Shaping a minibinder against a Defluviimonas ester cyclase

The target, an ester cyclase from Defluviimonas: MTDTQLTDLVARFETAVNGHDAALATDLFSPGFVDHAPWPGHTPDAAGFTAGLAEMTEAFPDFRVEVLQTVAQGNMVTWRFAVSGSQLGSFMGAPATGKTFNIEAVDILRIEDGRIAEHWGVMDSATMMEQLGL

The starting design, a minibinder of 94 residues: SPALERLDELLDRLDEVVRSGGSSDEILAVAEEIHAVAVELALSGDRNLEAAGFASTVSLRLIRPAVEEGDHDAAEDYGRAMIEPLRRFRAAVQ

A model of the two together, with the target as the first chain:
């Protein structure tokens, strides 16, 4: 991928997620997109991603991501990013507390025609839950 | 698997206890059994079962103090709140 293509991909990801915009989030993905690390409880496709994002933004209305570092080789992209939010809604059966989290995550992506074709990822769930008092 | 079937049975039992106006002690007892099974299942490495194990831990940490403090309304609310997330994660298991 070119530097311009990578910069554009990062900008589209941050815009879609931070805007909490399901249509823009759907547009991130290729038609045959497969999510190998879907939001728990959701399908491994674009519909599952957008539904999981909606669930997260209901619990954390200020849910936000920021890409901190990218590495690319060919059509494979890895990014390290920050994830943050304030628990202003119910989460995992726990009522709103107003506590905040700020953690790091890593995604590995296969890109096809400027869109995400496959996703692998991990996030620091243990730290998130500690910060939320859960 | 037997553990998955047991989780399903326990979630149904908790649902019945809450709907029937069962005691907070009954809610806690079933929630503890759910937690034990869900934590065992989380060791499989399946992301949905990891989420279920985690959600069960969160719920038990809310239910147990409510019961011990005699806050029966909170115990019922937290017991009810345990069911839907675990059923959703369980349903997503392949």
């Amino acid at each position: 991928m070119t530097d311009t293509q990578l910069t554009d991909l990062v900008a589209r990801f941050e815009t879609a997620v931070n805007g909490h915009d399901a249509a823009l989030a759907t547009d991130l993905f290729s038609p045959g997109f497969v999510d190998h690390a879907p939001w728990p409880g959701h399908t491994p496709d674009a519909a599952g991603f957008t539904a999981g994002l909606a669930e997260m933004t209901e619990a954390f209305p200020d849910f936000r991501v920021e890409v901190l570092q990218t590495v690319a080789q060919g059509n494979m992209v890895t990014w390290r990013f920050a994830v943050s939010g304030s628990q202003l809604g119910s989460f995992m059966g726990a009522p709103a507390t107003g506590k905040t989290f700020n953690i790091e995550a890593v995604d590995i992506l296969r890109i096809e025609d400027g869109r995400i074709a496959e996703h692998w990822g991990v996030m620091d769930s243990a730290t998130m839950m500690e910060q939320l008092g859960l | 698997s037997p553990a998955l079937e047991r989780l399903d049975e326990l979630l149904d039992r908790l649902d019945e206890v809450v709907r029937s106006g069962g005691s907070s002690d009954e809610i806690l007892a079933v929630a503890e059994e759910i937690h034990a099974v869900a934590v065992e299942l989380a060791l499989s490495g399946d992301r949905n079962l990891e989420a279920a194990g985690f959600a069960s831990t969160v719920s038990l940490r809310l239910i147990r103090p409510a019961v011990e403090e005699g806050d029966h309304d909170a115990a019922e609310d937290y017991g009810r709140a345990m069911i839907e997330p675990l059923r959703r994660f369980r349903a997503a298991v392949q």

The site consisted mostly of target loops, spanning Ala37 to His42, Met92 to Pro95, and the end of the chain at Leu134. Helical residues such as Glu55 and Met129 completed this largely nonpolar surface, which the binder faced with its third and fourth helices.

Each round made changes to the template, meaning the best design so far, and was judged against it. Every binding outcome here was inferred from predicted structures, and nothing was measured.

Round 1. The binder received lysine in place of Arg47 and leucine in place of Tyr78. The predicted effect was strongly negative. Arg47 had rested against the target's Ala37, and Tyr78 against its Pro95, but the variant could not be placed on the target with confidence. The smaller side chains may have lost useful packing, though either change could have been responsible.

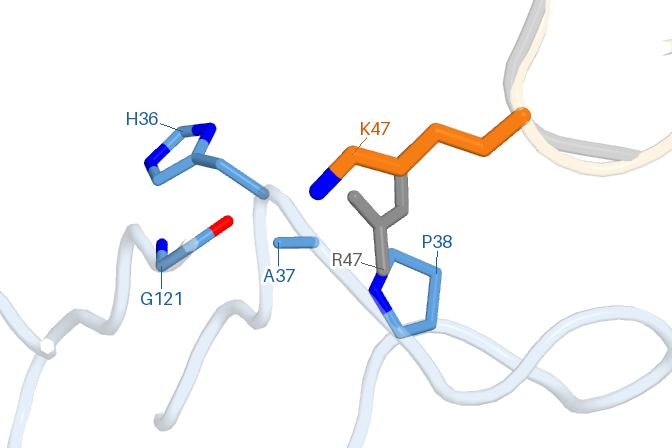
Lysine in place of Arg47, with the variant laid onto the template's pose, showing the old side chain in gray, the new one in orange, and target residues His36, Ala37, Pro38 and Gly121 in blue. The close-ups each come from a single predicted structure, whose polar contacts are dashed; the text follows the consensus of the predictions, so the two can differ.

Round 2. With isoleucine in place of both Arg47 and Leu62, the modelled interface deteriorated sharply. The original residues had touched the target's Ala37 and Ala94, respectively, and no reliable binding arrangement emerged without them. Isoleucine branches close to the backbone, which may have suited these helical positions poorly.

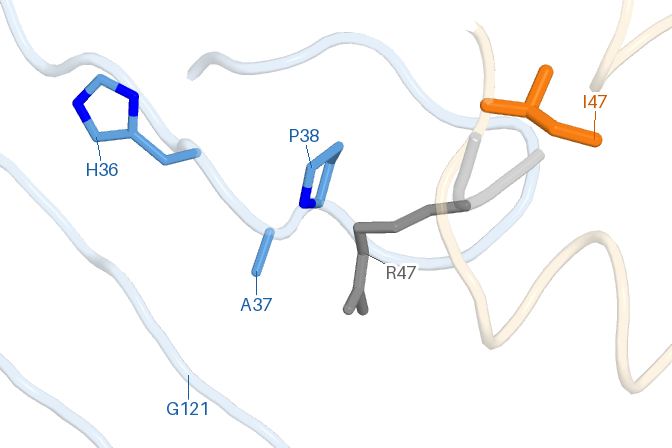
Isoleucine in place of Arg47, beside target residues His36, Ala37, Pro38 and Gly121.

Round 3. Aspartate in place of Glu5 had an essentially neutral predicted effect. Neither acid made a lasting contact with the target from this position on the first helix. Elsewhere, the binder's Phe54 picked up packing against the target's Met92, but the template was kept.

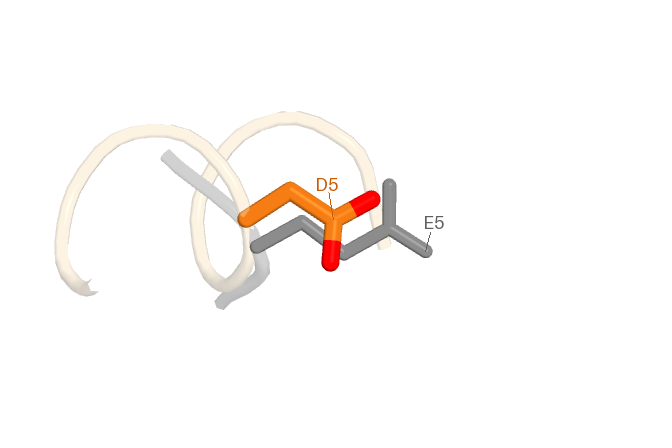
Aspartate in place of Glu5, with no target residue near enough to be drawn.

Round 4. Lysine in place of Arg61, on the third helix, left the modelled interface about as good as before. Lysine preserved the hydrogen bond to the backbone of the target's Leu134 and also lay against that residue. One long, positive donor apparently stood in for another, and the change was not adopted.

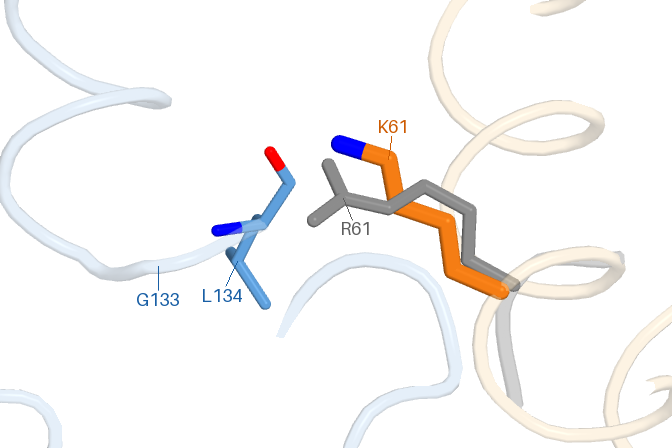
Lysine in place of Arg61, next to the target's Gly133 and Leu134.

Round 5. The fourth helix took leucine in place of Phe89 and aspartate in place of Ala92, with a large negative predicted effect. Phe89 had reached the target's Pro40 and Met92, bridging separate loops, while Ala92 sat against its Gly41. The variant had no dependable placement. Losing the ring or pushing a charge toward the target's backbone could each explain that.

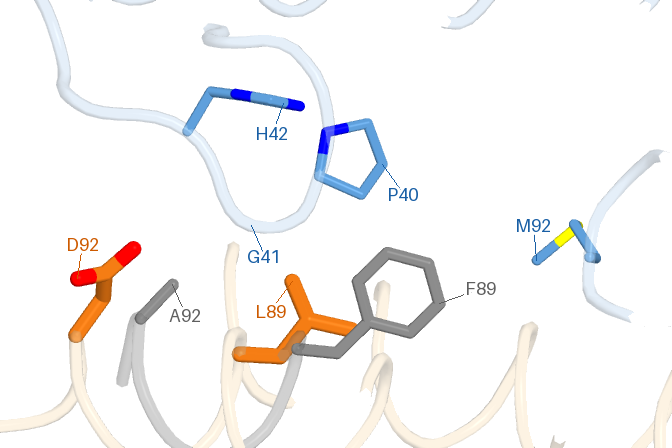
Leucine in place of Phe89 and aspartate in place of Ala92, with the target's Pro40, Gly41, His42 and Met92.

Round 6. Phenylalanine went in place of Ala51 and valine in place of Ser59, both on the third helix. The modelled interface deteriorated badly. Ala51 had nestled against the target's Pro40, whereas Ser59 only grazed its Met92. How the variant would sit was uncertain. A ring crowding the space beside the proline is a plausible cause, although the valine may have contributed.

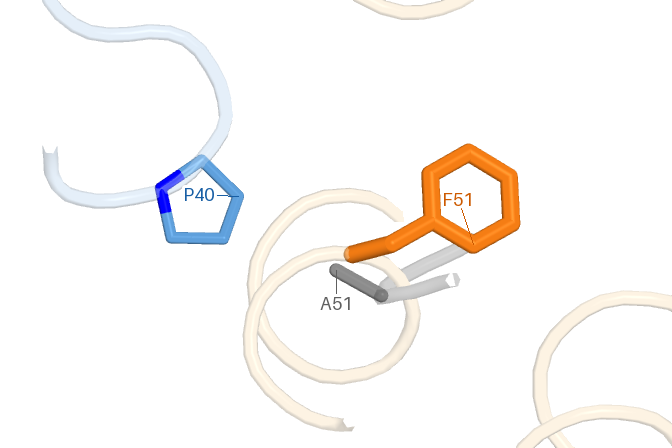
Phenylalanine in place of Ala51, beside the target's Pro40.

Round 7. For leucine in place of Arg47 together with glycine in place of Ala81, the predicted effect was negligible. Leu47 maintained the packing against the target's Ala37, suggesting that a positive charge was dispensable here. On the fourth helix, Gly81 gave up only a faint touch on the target's Gly93. Neither change was retained.

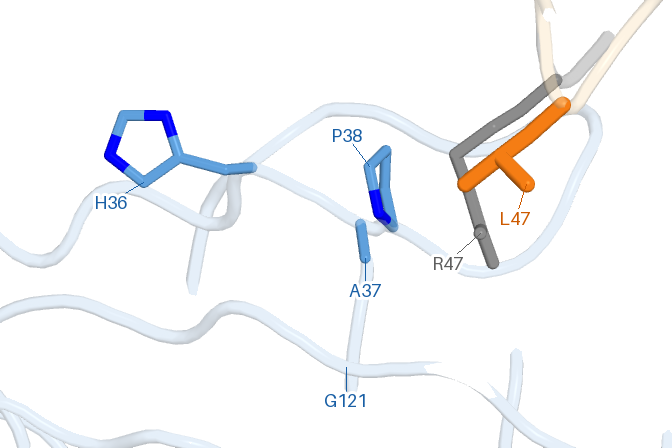
Leucine in place of Arg47, near the target's His36, Ala37, Pro38 and Gly121.

Round 8. The third helix took lysine in place of Gly53 and methionine in place of Phe54, and the modelled interface improved. Phe54 had leaned on the target's Met129, and Met54 reached its Ser125 as well. The binder's Arg61 also gained packing against the target's Leu134. Position 53 had no consistent target contact before or after. Flexible methionine may have fitted the surface better, and replacing glycine may have steadied the helix, but their contributions were not separated. Both entered the template.

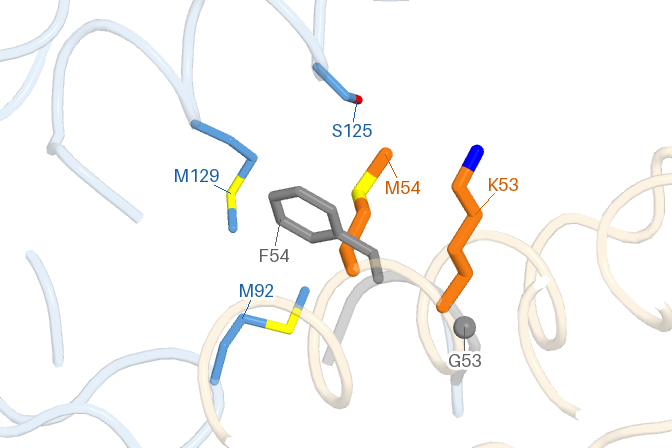
Methionine in place of Phe54 and lysine in place of Gly53, with the target's Met92, Ser125 and Met129.

Round 9. Leucine in place of Pro85 had a positive predicted effect. The proline had merely brushed the target's Gly93, while leucine settled against its Met92. The gain probably came from pairing these hydrophobic side chains, perhaps helped by restoring a backbone hydrogen bond donor to the fourth helix. Leu85 was carried forward.

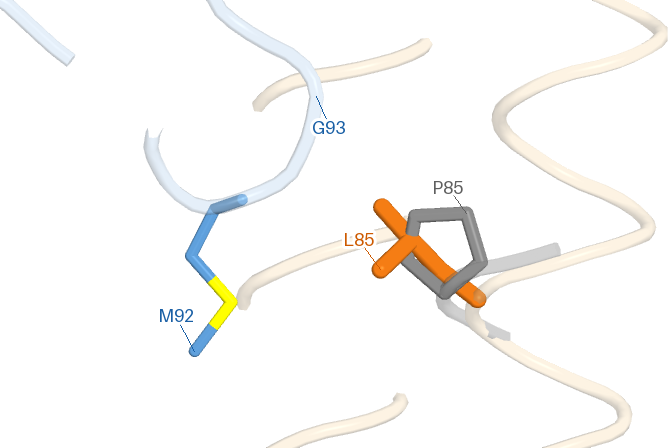
Leucine in place of Pro85, beside the target's Met92 and Gly93.

Round 10. With glutamate in place of Arg19 and asparagine in place of Arg61, the modelled interface held roughly level. Position 19, on the first helix, engaged the target in neither form. The shorter Asn61 lost the hydrogen bond to the target's Leu134, which suggests that this bond was not essential. The template stayed as it was.

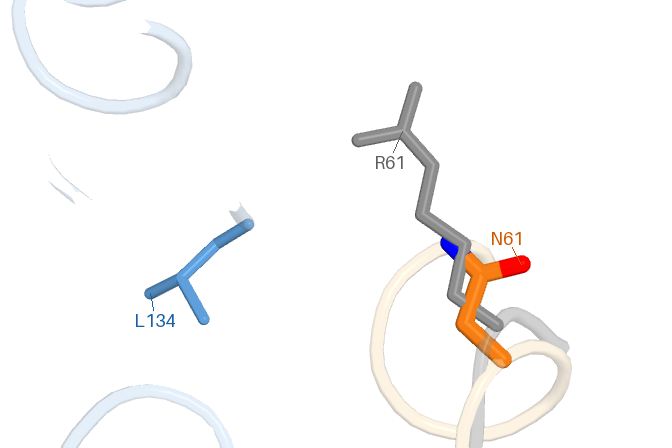
Asparagine in place of Arg61, shown with the target's Leu134.

Round 11. Tyrosine in place of Arg47 made little predicted difference. In the current template, Arg47 both lay against the target's Ala37 and donated a hydrogen bond to the backbone of its Gly121. Tyrosine, with a nonpolar ring and a polar tip, did the same jobs. It was not taken forward.

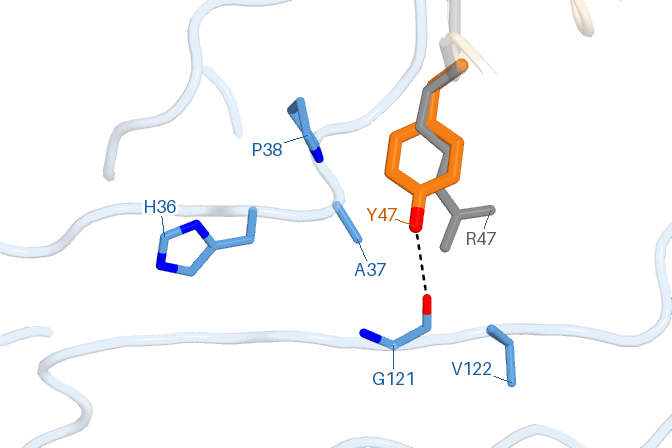
Tyrosine in place of Arg47, among the target's His36, Ala37, Pro38, Gly121 and Val122.

Round 12. The binder received glutamate in place of Phe89 and proline in place of Ala92. The predicted effect was severely negative. Phe89 had covered the target's Pro40, Gly41 and Met92, with Ala92 also against Gly41, and the variant found no convincing position. A charge on this nonpolar patch was probably costly, and proline may have distorted the end of the helix.

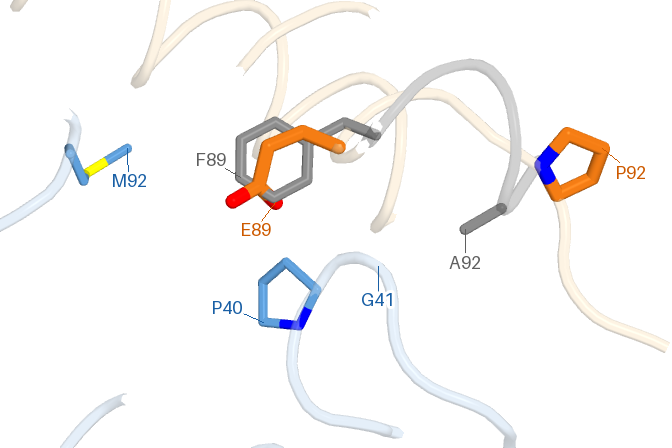
Glutamate in place of Phe89 and proline in place of Ala92, with the target's Pro40, Gly41 and Met92.

Round 13. Threonine in place of Arg47 came with leucine in place of Val58, and the modelled interface deteriorated greatly. Thr47 touched the target's Pro40 instead of its Ala37 and Gly121. On the same helix, Val58 had fitted among the target's Met92, Ala94 and Leu134, and Leu58 kept Met92 and Leu134 but lost Ala94. Threonine may have been too short, or leucine too bulky, to preserve the fit.

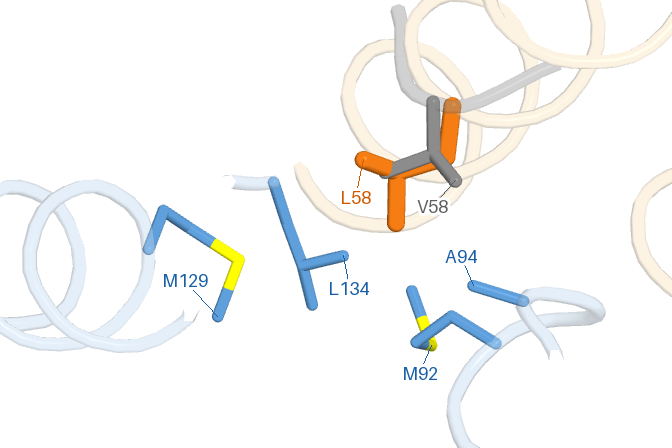
Leucine in place of Val58, among the target's Met92, Ala94, Met129 and Leu134.

Round 14. Glutamate in place of Arg61 and leucine in place of Phe89 together had a strongly negative predicted effect. Glu61 lost the bond to the target's Leu134, and Leu89 held on to its Pro40 but not Gly41 or Met92. The binder's Arg88 also lost a hydrogen bond to the target's His42. Since position 61 had tolerated asparagine, the missing ring seems the likelier cause, though an acid near the target's terminal carboxylate could also have hurt.

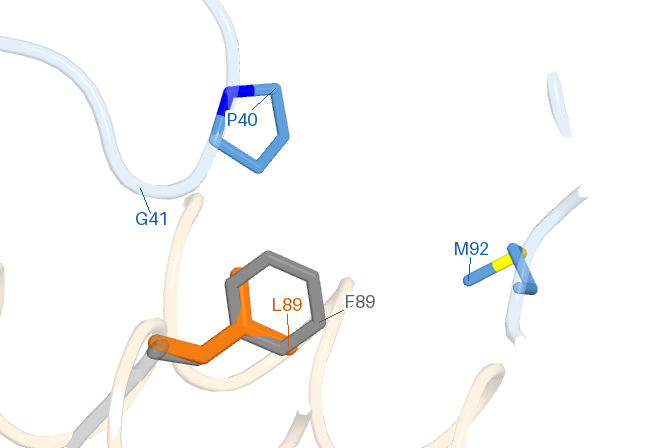
Leucine in place of Phe89, shown with the target's Pro40, Gly41 and Met92.

Round 15. With methionine in place of Arg47 and glutamate in place of Phe89, the modelled interface deteriorated steeply. Arg47 had engaged the target's Ala37 and Gly121, and Phe89 its Pro40, Gly41 and Met92. The new arrangement was too uncertain to read contacts from. The result again pointed to Phe89, although that residue was never changed alone.

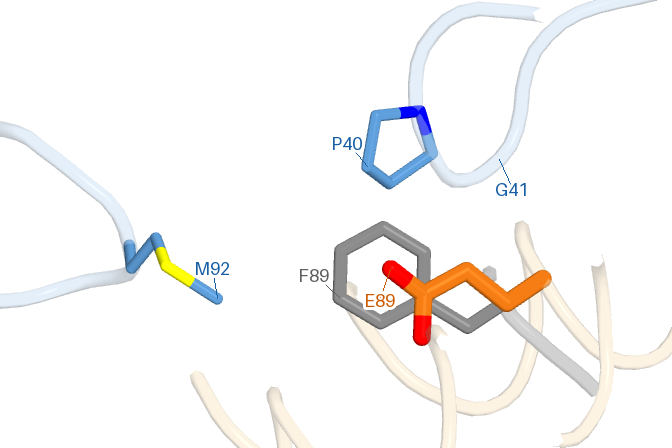
Glutamate in place of Phe89, near the target's Pro40, Gly41 and Met92.

Round 16. Lysine went in place of both Arg61 and Arg88, and the predicted effect was positive. Lys61 kept the backbone hydrogen bond to the target's Leu134 and added packing there. Lys88, on the fourth helix, preserved the salt bridge to the target's Glu55 while trading the bond to its His42 for packing against its Gly41. Lys61 alone had been neutral in round 4, which hints at Lys88 or the pairing, but that test used an earlier template. Both changes were kept.

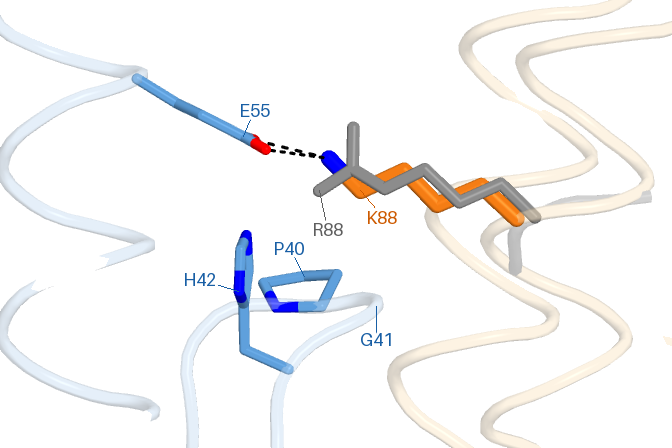
Lysine in place of Arg88, with the target's Pro40, Gly41, His42 and Glu55.

The best design overall came from round 16: SPALERLDELLDRLDEVVRSGGSSDEILAVAEEIHAVAVELALSGDRNLEAAKMASTVSLKLIRPAVEEGDHDAAEDYGRAMIELLRKFRAAVQ

It carried Lys53, Met54, Lys61, Leu85 and Lys88. Its modelled interface was confident and had improved greatly over the start.

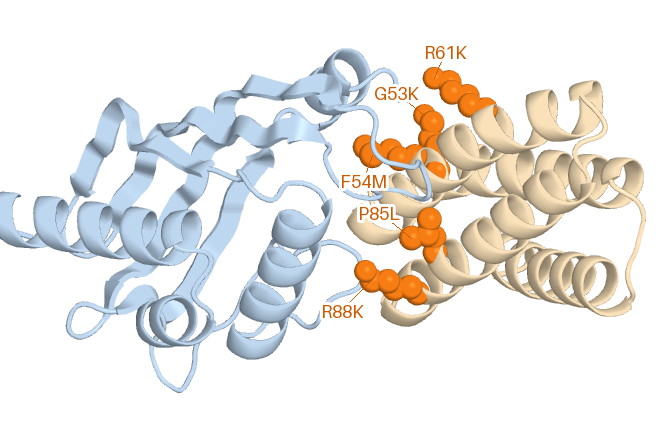
The whole final complex, with the target in pale blue, the binder in pale orange, and side chains that differ from the start as orange spheres.

Against this target, the predictions favored a hydrophobic binder face spread across the loops. Its center was an aromatic Phe89 spanning the target's Pro40, Gly41 and Met92, supported by Leu85 on Met92 and a compact Val58 among Met92, Ala94 and Leu134. The binder's Leu62 covered the target's Ala94 and Pro95, and a flexible Met54 met its Met129. Small alanines at binder positions 51 and 92 lay close against the target's Pro40 and Gly41.

Around that face, the predictions favored lysine at 88 for the target's Glu55, and the design retained Asn48 as a hydrogen bond partner for the backbone of its Gly41. Binder position 47 accepted arginine, leucine or tyrosine, each able to reach the target's Ala37, and position 61 was fairly forgiving. The changes to avoid, all seen only in pairs, were above all leucine or glutamate at 89, and more tentatively bulk at 51 or 58, aspartate or proline at 92, and isoleucine, threonine or lysine at 47.